# Mutating a helical minibinder against a Pseudomonas DUF4225 protein

The binder covered a helical surface of a DUF4225 domain-containing protein from Pseudomonas viridiflava. This surface was largely nonpolar, with leucines and methionines set among small glycines and alanines, and a few polar or charged side chains between them. Every structure and outcome described here was computed by a predictive model, and no binding was measured.

Target sequence: MIETAQRSFVDQSLEIGKKSVGILAGTLQVTSGVAVCYGSAGTLCLVFGVPLMAHGANNIYENGRNLIEDRSDTQGPTRKAYHALSKLAGGTEFHGNMAYGTVDLGLSLYGMGRLV

Starting binder, 93 residues: SAAGEFIILSKYNKIKLEMMLDMLKEYVKNGSDPKSLIAMIGKFEKIYDKVEKSSDLMIKKTPSKKDKKEIKRLYKEQLKLAEELISILKNNL

The first of the binder's three helices supplied most of the starting interface, running from target L28 and M112 past D104 to M98 and F94. The third helix lay alongside it, reaching target residues such as L109 and V116. Each round made one mutation in the incumbent, the best design up to that point, and was compared with it.

## Round 1: S to L at position 54

Changing S to L at position 54 gave a design inferior by the score. This residue, on the binder's second helix, had no steady contact with the target as either serine or leucine. The larger nonpolar side chain added nothing to the interface, but the contacts did not explain the decline.

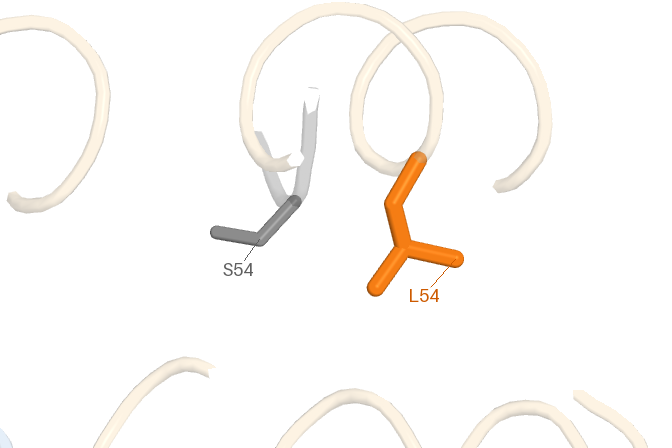
S to L at position 54, with the old binder laid onto the new pose, the old side chain gray and the new one orange; target residues, blue in close-ups, are too distant to appear here. The close-ups each come from a single predicted structure, whose polar contacts are dashed; the discussion ignores those that don't recur across predictions.

## Round 2: N to F at position 13

N to F at position 13 was predicted to destabilize the complex. In the middle of the first helix, asparagine had rested against target L105 and hydrogen-bonded to S108. Phenylalanine kept L105 and reached L109, while a few contacts shifted elsewhere. Its ring could not replace the hydrogen bond, which suggested that a small polar partner for S108 was worth more than extra nonpolar surface.

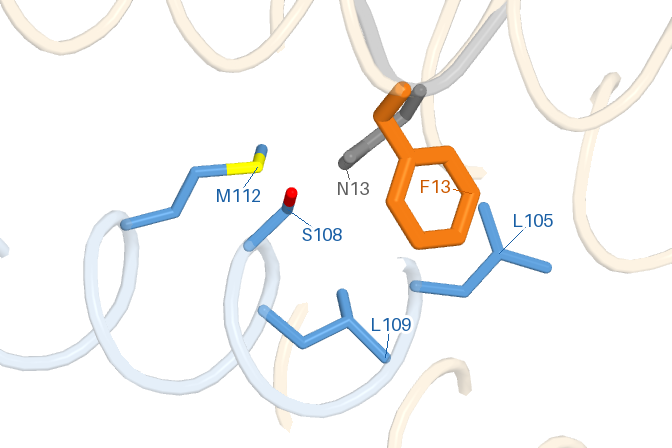
N to F at position 13, with target L105, S108, L109 and M112.

## Round 3: Y to G at position 75

The variant with Y to G at position 75 was inferior by the score. From the third helix, tyrosine had lain against target L109, M112, G113 and V116 and hydrogen-bonded to the backbone of L109. Glycine only grazed L109. Losing both ring and hydroxyl was the likely cost, and glycine's flexibility may also have loosened the helix.

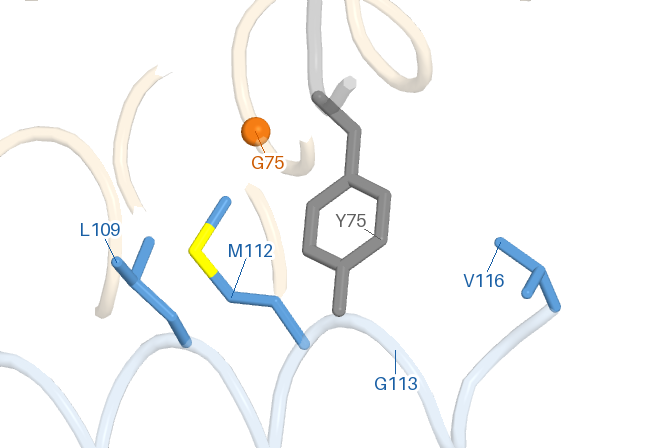
Y to G at position 75, with target L109, M112, G113 and V116.

## Round 4: E to P at position 18

E to P at position 18 was predicted to destabilize the complex severely. The glutamate had formed a salt bridge with target K18. The variant could not be placed reliably on the target, so its contacts were unknown. Proline lacks the backbone amide hydrogen that a helix needs, and it probably disrupted the first helix, the binder's main contact surface.

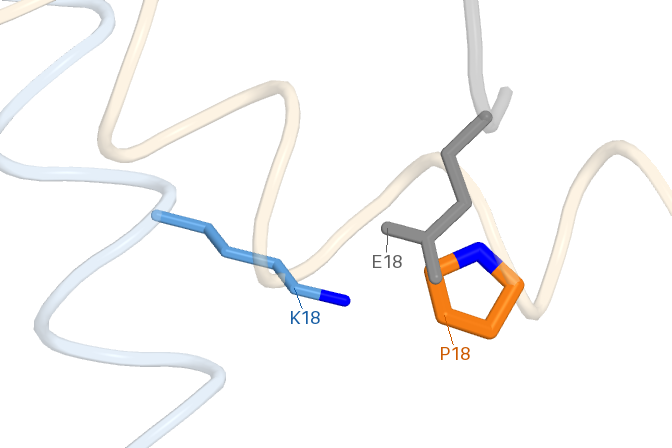
E to P at position 18, with the variant laid onto the earlier design's pose beside target K18.

## Round 5: D to S at position 49

With D to S at position 49, the design was superior by the score and became the incumbent. Neither residue made a lasting target contact from this site on the second helix, so the interface offered no direct explanation. Removing a negative charge may have acted through the binder's own structure.

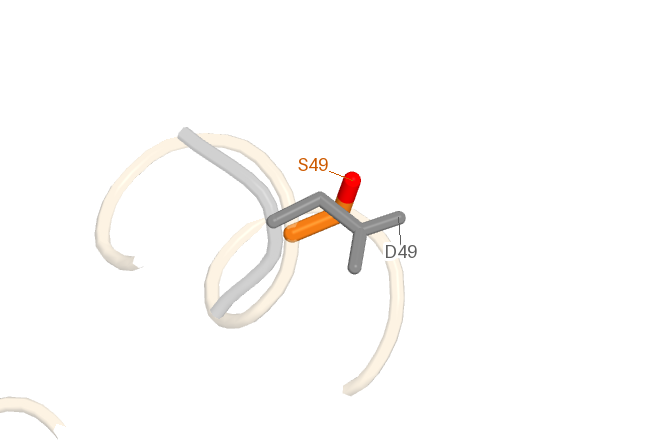
D to S at position 49, with no target residue near enough to draw.

## Round 6: F to Y at position 6

F to Y at position 6 proved far inferior by the score. Near the start of the first helix, both rings sat against target M112, L115 and V116, and the variant even added contacts from binder F44 to target M98 and from binder L93 to target H95. The contacts alone did not account for the result. One plausible cause was the cost of bringing a polar hydroxyl into a wholly nonpolar patch.

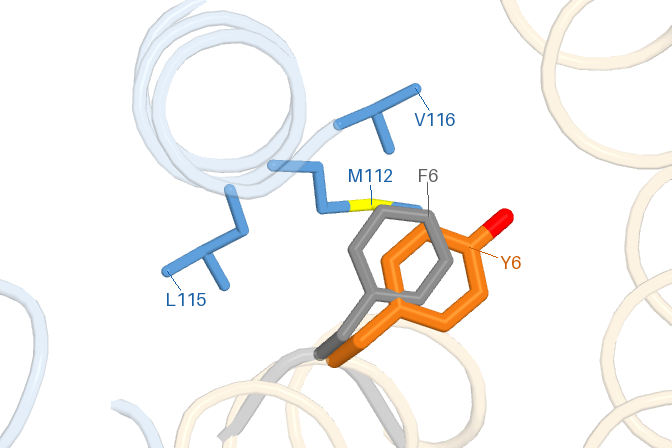
F to Y at position 6, with target M112, L115 and V116.

## Round 7: K to A at position 50

K to A at position 50 was predicted to stabilize the complex, and it was carried forward together with S49. Neither lysine nor alanine engaged the target steadily from the second helix, but the interface changed elsewhere. Binder E5 gained a salt bridge to target R114, binder L17 met target L105, and binder M23 met target F94.

In exchange, binder E18 lost its salt bridge to target K18, and binder I86 and L93 lost their hold on target T102 and F94, respectively. Alanine favors helices, and it may have helped the binder settle into a better position.

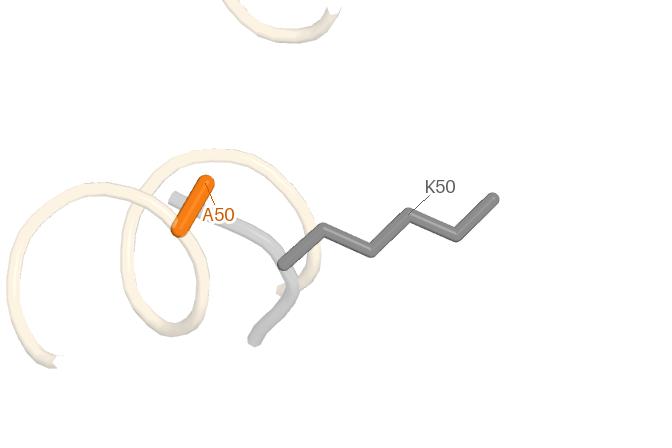
K to A at position 50, with the old binder laid onto the new pose and no target residue near enough to draw.

## Round 8: E to S at position 5

A large destabilization was predicted for E to S at position 5. Early in the first helix, glutamate had leaned on target L28 and L115 while pairing with R114. Serine kept both leucine contacts but, being short and neutral, lost the salt bridge. Binder L17 and F44 also parted from target L105, and binder Y75 from target V116, suggesting that the charge pair helped seat the wider interface.

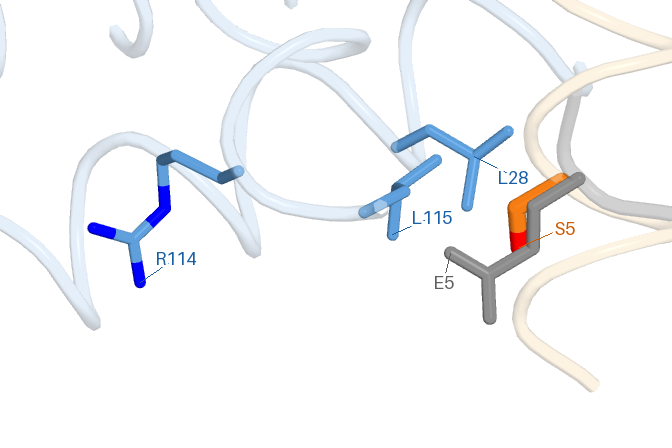
E to S at position 5, with target L28, R114 and L115.

## Round 9: I to N at position 15

I to N at position 15 left the score about level, and the incumbent stayed. On the first helix, isoleucine had touched target K18 and V21. Asparagine kept only K18, while binder E18 regained its salt bridge to that lysine. Either the changes offset each other or the V21 contact mattered little.

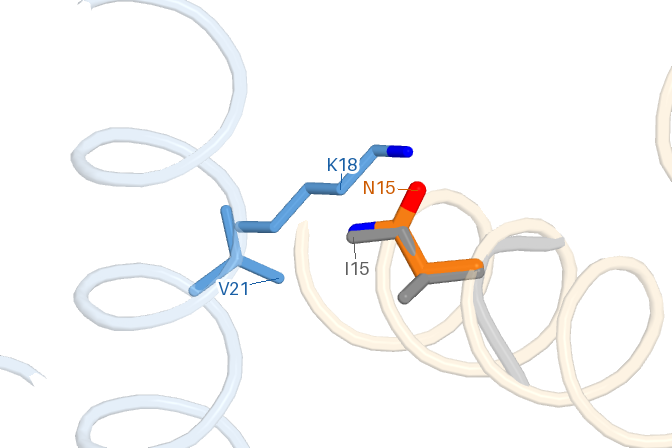
I to N at position 15, with target K18 and V21.

## Round 10: E to Y at position 5

By the score, E to Y at position 5 was far inferior. Tyrosine preserved the contacts with target L28 and L115 and added a hydrogen bond to S32, but it could not form the salt bridge with R114. Binder F6 lost target L115, and binder L17 and F44 lost target L105. With a small and a large neutral residue both faring badly, the negative charge appeared to be what counted.

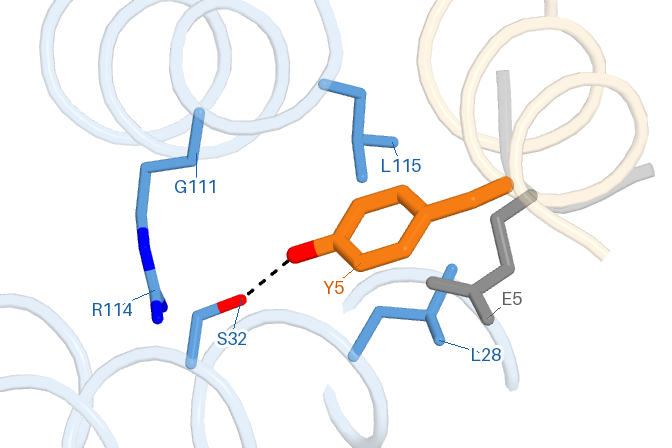
E to Y at position 5, with target L28, S32, G111, R114 and L115.

## Round 11: I to Y at position 47

The mutation I to Y at position 47 was predicted to destabilize the complex strongly. Isoleucine had reached target L105 from the second helix, whereas tyrosine found no steady partner. Despite some gains elsewhere, binder E5, F6 and F44 lost their links to target R114, L115 and L105, respectively. The bulky ring may not have fitted the isoleucine's space, shifting the binder as a result.

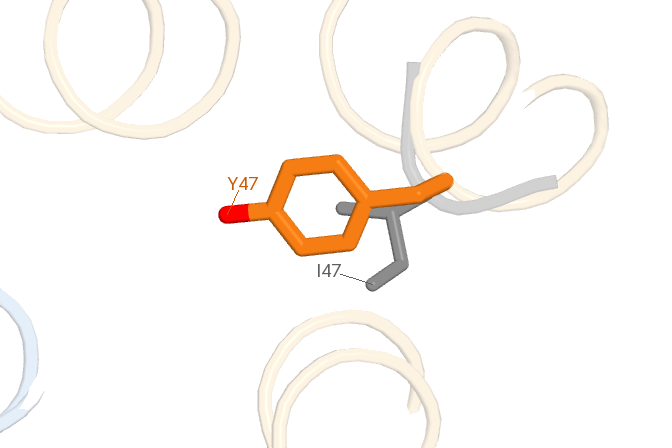
I to Y at position 47, with the old binder laid onto the new pose and no target residue near enough to draw.

## Round 12: I to G at position 86

I to G at position 86 made the design far inferior by the score. Both residues merely brushed target T102 from the third helix, so little changed locally. Binder I8 and M20 gained contacts, but binder F6, L17 and M23 lost target L115, L105 and F94, respectively. Isoleucine probably supported the binder's fold, where glycine would leave a cavity and a more flexible backbone.

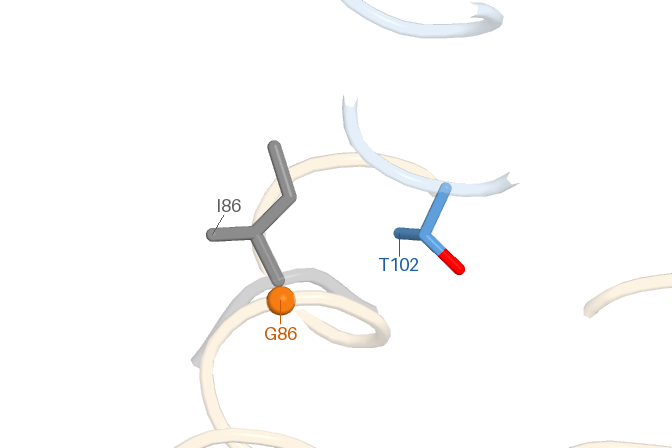
I to G at position 86, with target T102.

## Round 13: L to N at position 85

Predicted stability was essentially unchanged by L to N at position 85, which was not kept. Leucine and asparagine alike made only glancing contact with target T102. Binder M20 gained target L105 and binder I86 closed on T102, while binder M23 lost target F94. This third-helix site apparently did not need a nonpolar side chain.

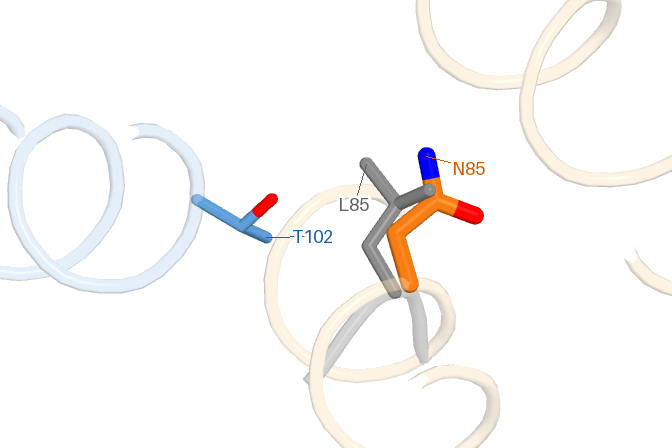
L to N at position 85, with target T102.

## Round 14: Y to I at position 27

Y to I at position 27 scored on a par with the incumbent, which remained in place. Late in the first helix, isoleucine met target F94 as tyrosine had, although binder M23 lost target N97 and M98. An aliphatic side chain seemed to serve about as well as an aromatic one at this edge.

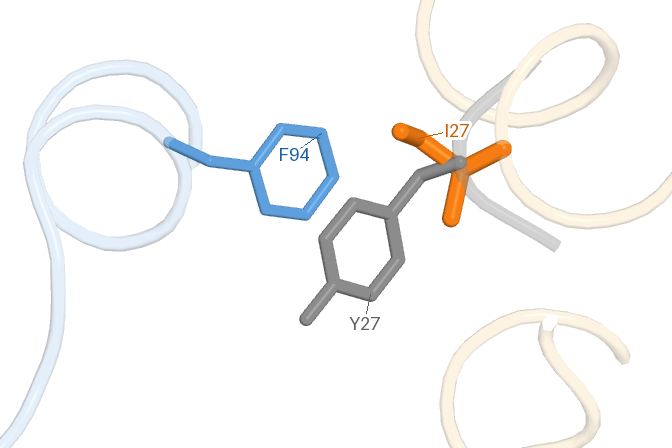
Y to I at position 27, with target F94.

## Round 15: I to M at position 15

No clear change in the score followed I to M at position 15, and it was not carried forward. Methionine lay against target K18 and V21, just as isoleucine had. Exchanging a branched nonpolar side chain for a flexible one preserved the contacts without finding new ones.

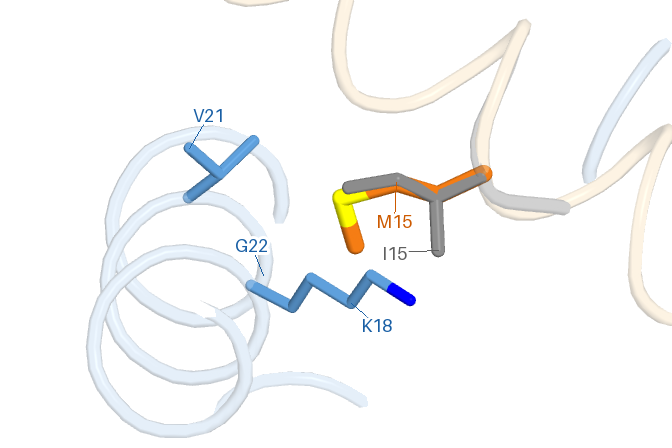
I to M at position 15, with target K18, V21 and G22.

## Round 16: F to M at position 44

F to M at position 44 was predicted to be roughly neutral, so the incumbent stood. Phenylalanine had pressed against target M98 and L105 from the second helix, while methionine only skimmed M98 and T102. Binder M23 also lost target F94, and binder I47 lost target L105. The thinner interface carried no evident penalty, suggesting that these contacts were dispensable.

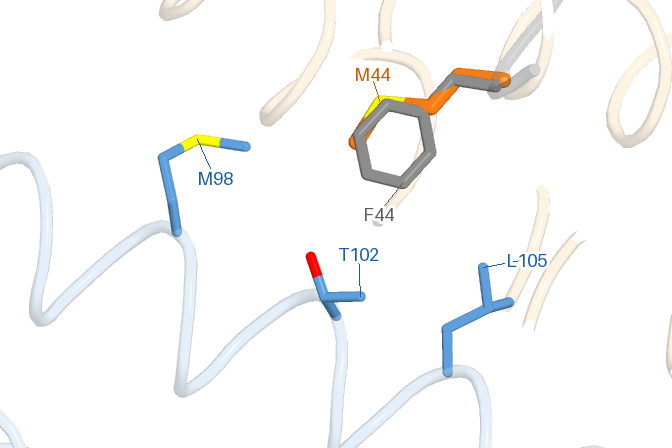
F to M at position 44, with target M98, T102 and L105.

## Round 17: I to H at position 15

The design with I to H at position 15 was about equal by the score and was not adopted. Histidine retained the contact with target K18 and lost V21, as asparagine had. Since polar and nonpolar replacements all fared alike, this position appeared to be permissive.

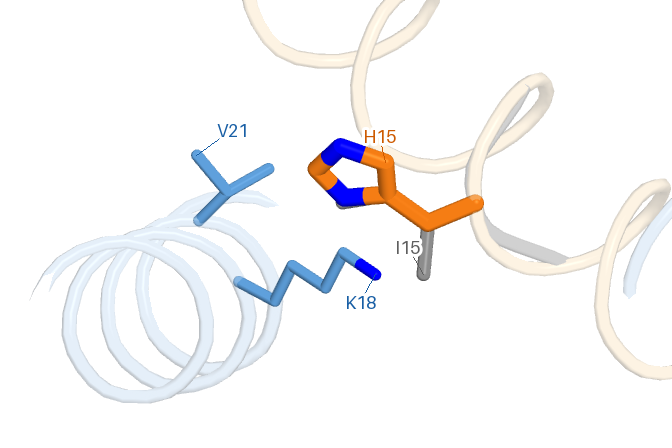
I to H at position 15, with target K18 and V21.

## The resulting design

The best design carried D to S at position 49 and K to A at position 50, both on the second helix and neither in steady contact with the target. It was far superior to the starting binder by the score, and its interface was predicted with confidence.

Final sequence: SAAGEFIILSKYNKIKLEMMLDMLKEYVKNGSDPKSLIAMIGKFEKIYSAVEKSSDLMIKKTPSKKDKKEIKRLYKEQLKLAEELISILKNNL

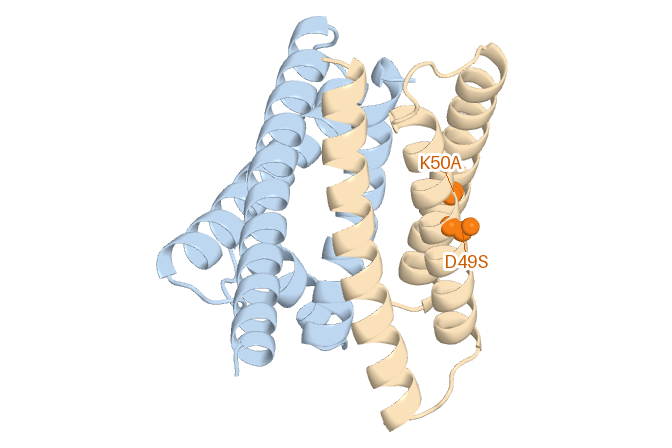
The whole final complex, with the target pale blue, the binder pale orange and the side chains that differ from the start shown as orange spheres.

## What this target wants from a binder

The predictions favored a broad nonpolar face with a few well-placed polar groups. On the first helix, they preferred an acidic residue at position 5 for target R114, phenylalanine at 6 for the M112, L115 and V116 patch, and a small hydrogen-bonding side chain at 13 for S108. On the third, they preferred tyrosine at 75, which covered the target from L109 to V116 and bonded to its backbone.

Binder Y12 and K16 made polar contacts with target D104. Binder I8 and L9 covered the area around target L28, and binder M20, M23 and L89 the area around target M98. These positions were never mutated, so their importance rested on the modelled structure alone.

Behind the main interface, the predictions favored isoleucine at binder positions 47 and 86, serine at 49 and 54, and alanine at 50. Positions 15, 27, 44 and 85 tolerated the replacements tried, without benefit. The changes to avoid, as modelled, were neutralizing position 5, adding a hydroxyl at 6, placing bulky rings at 13 or 47, cutting 75 or 86 down to glycine, and putting proline inside the first helix.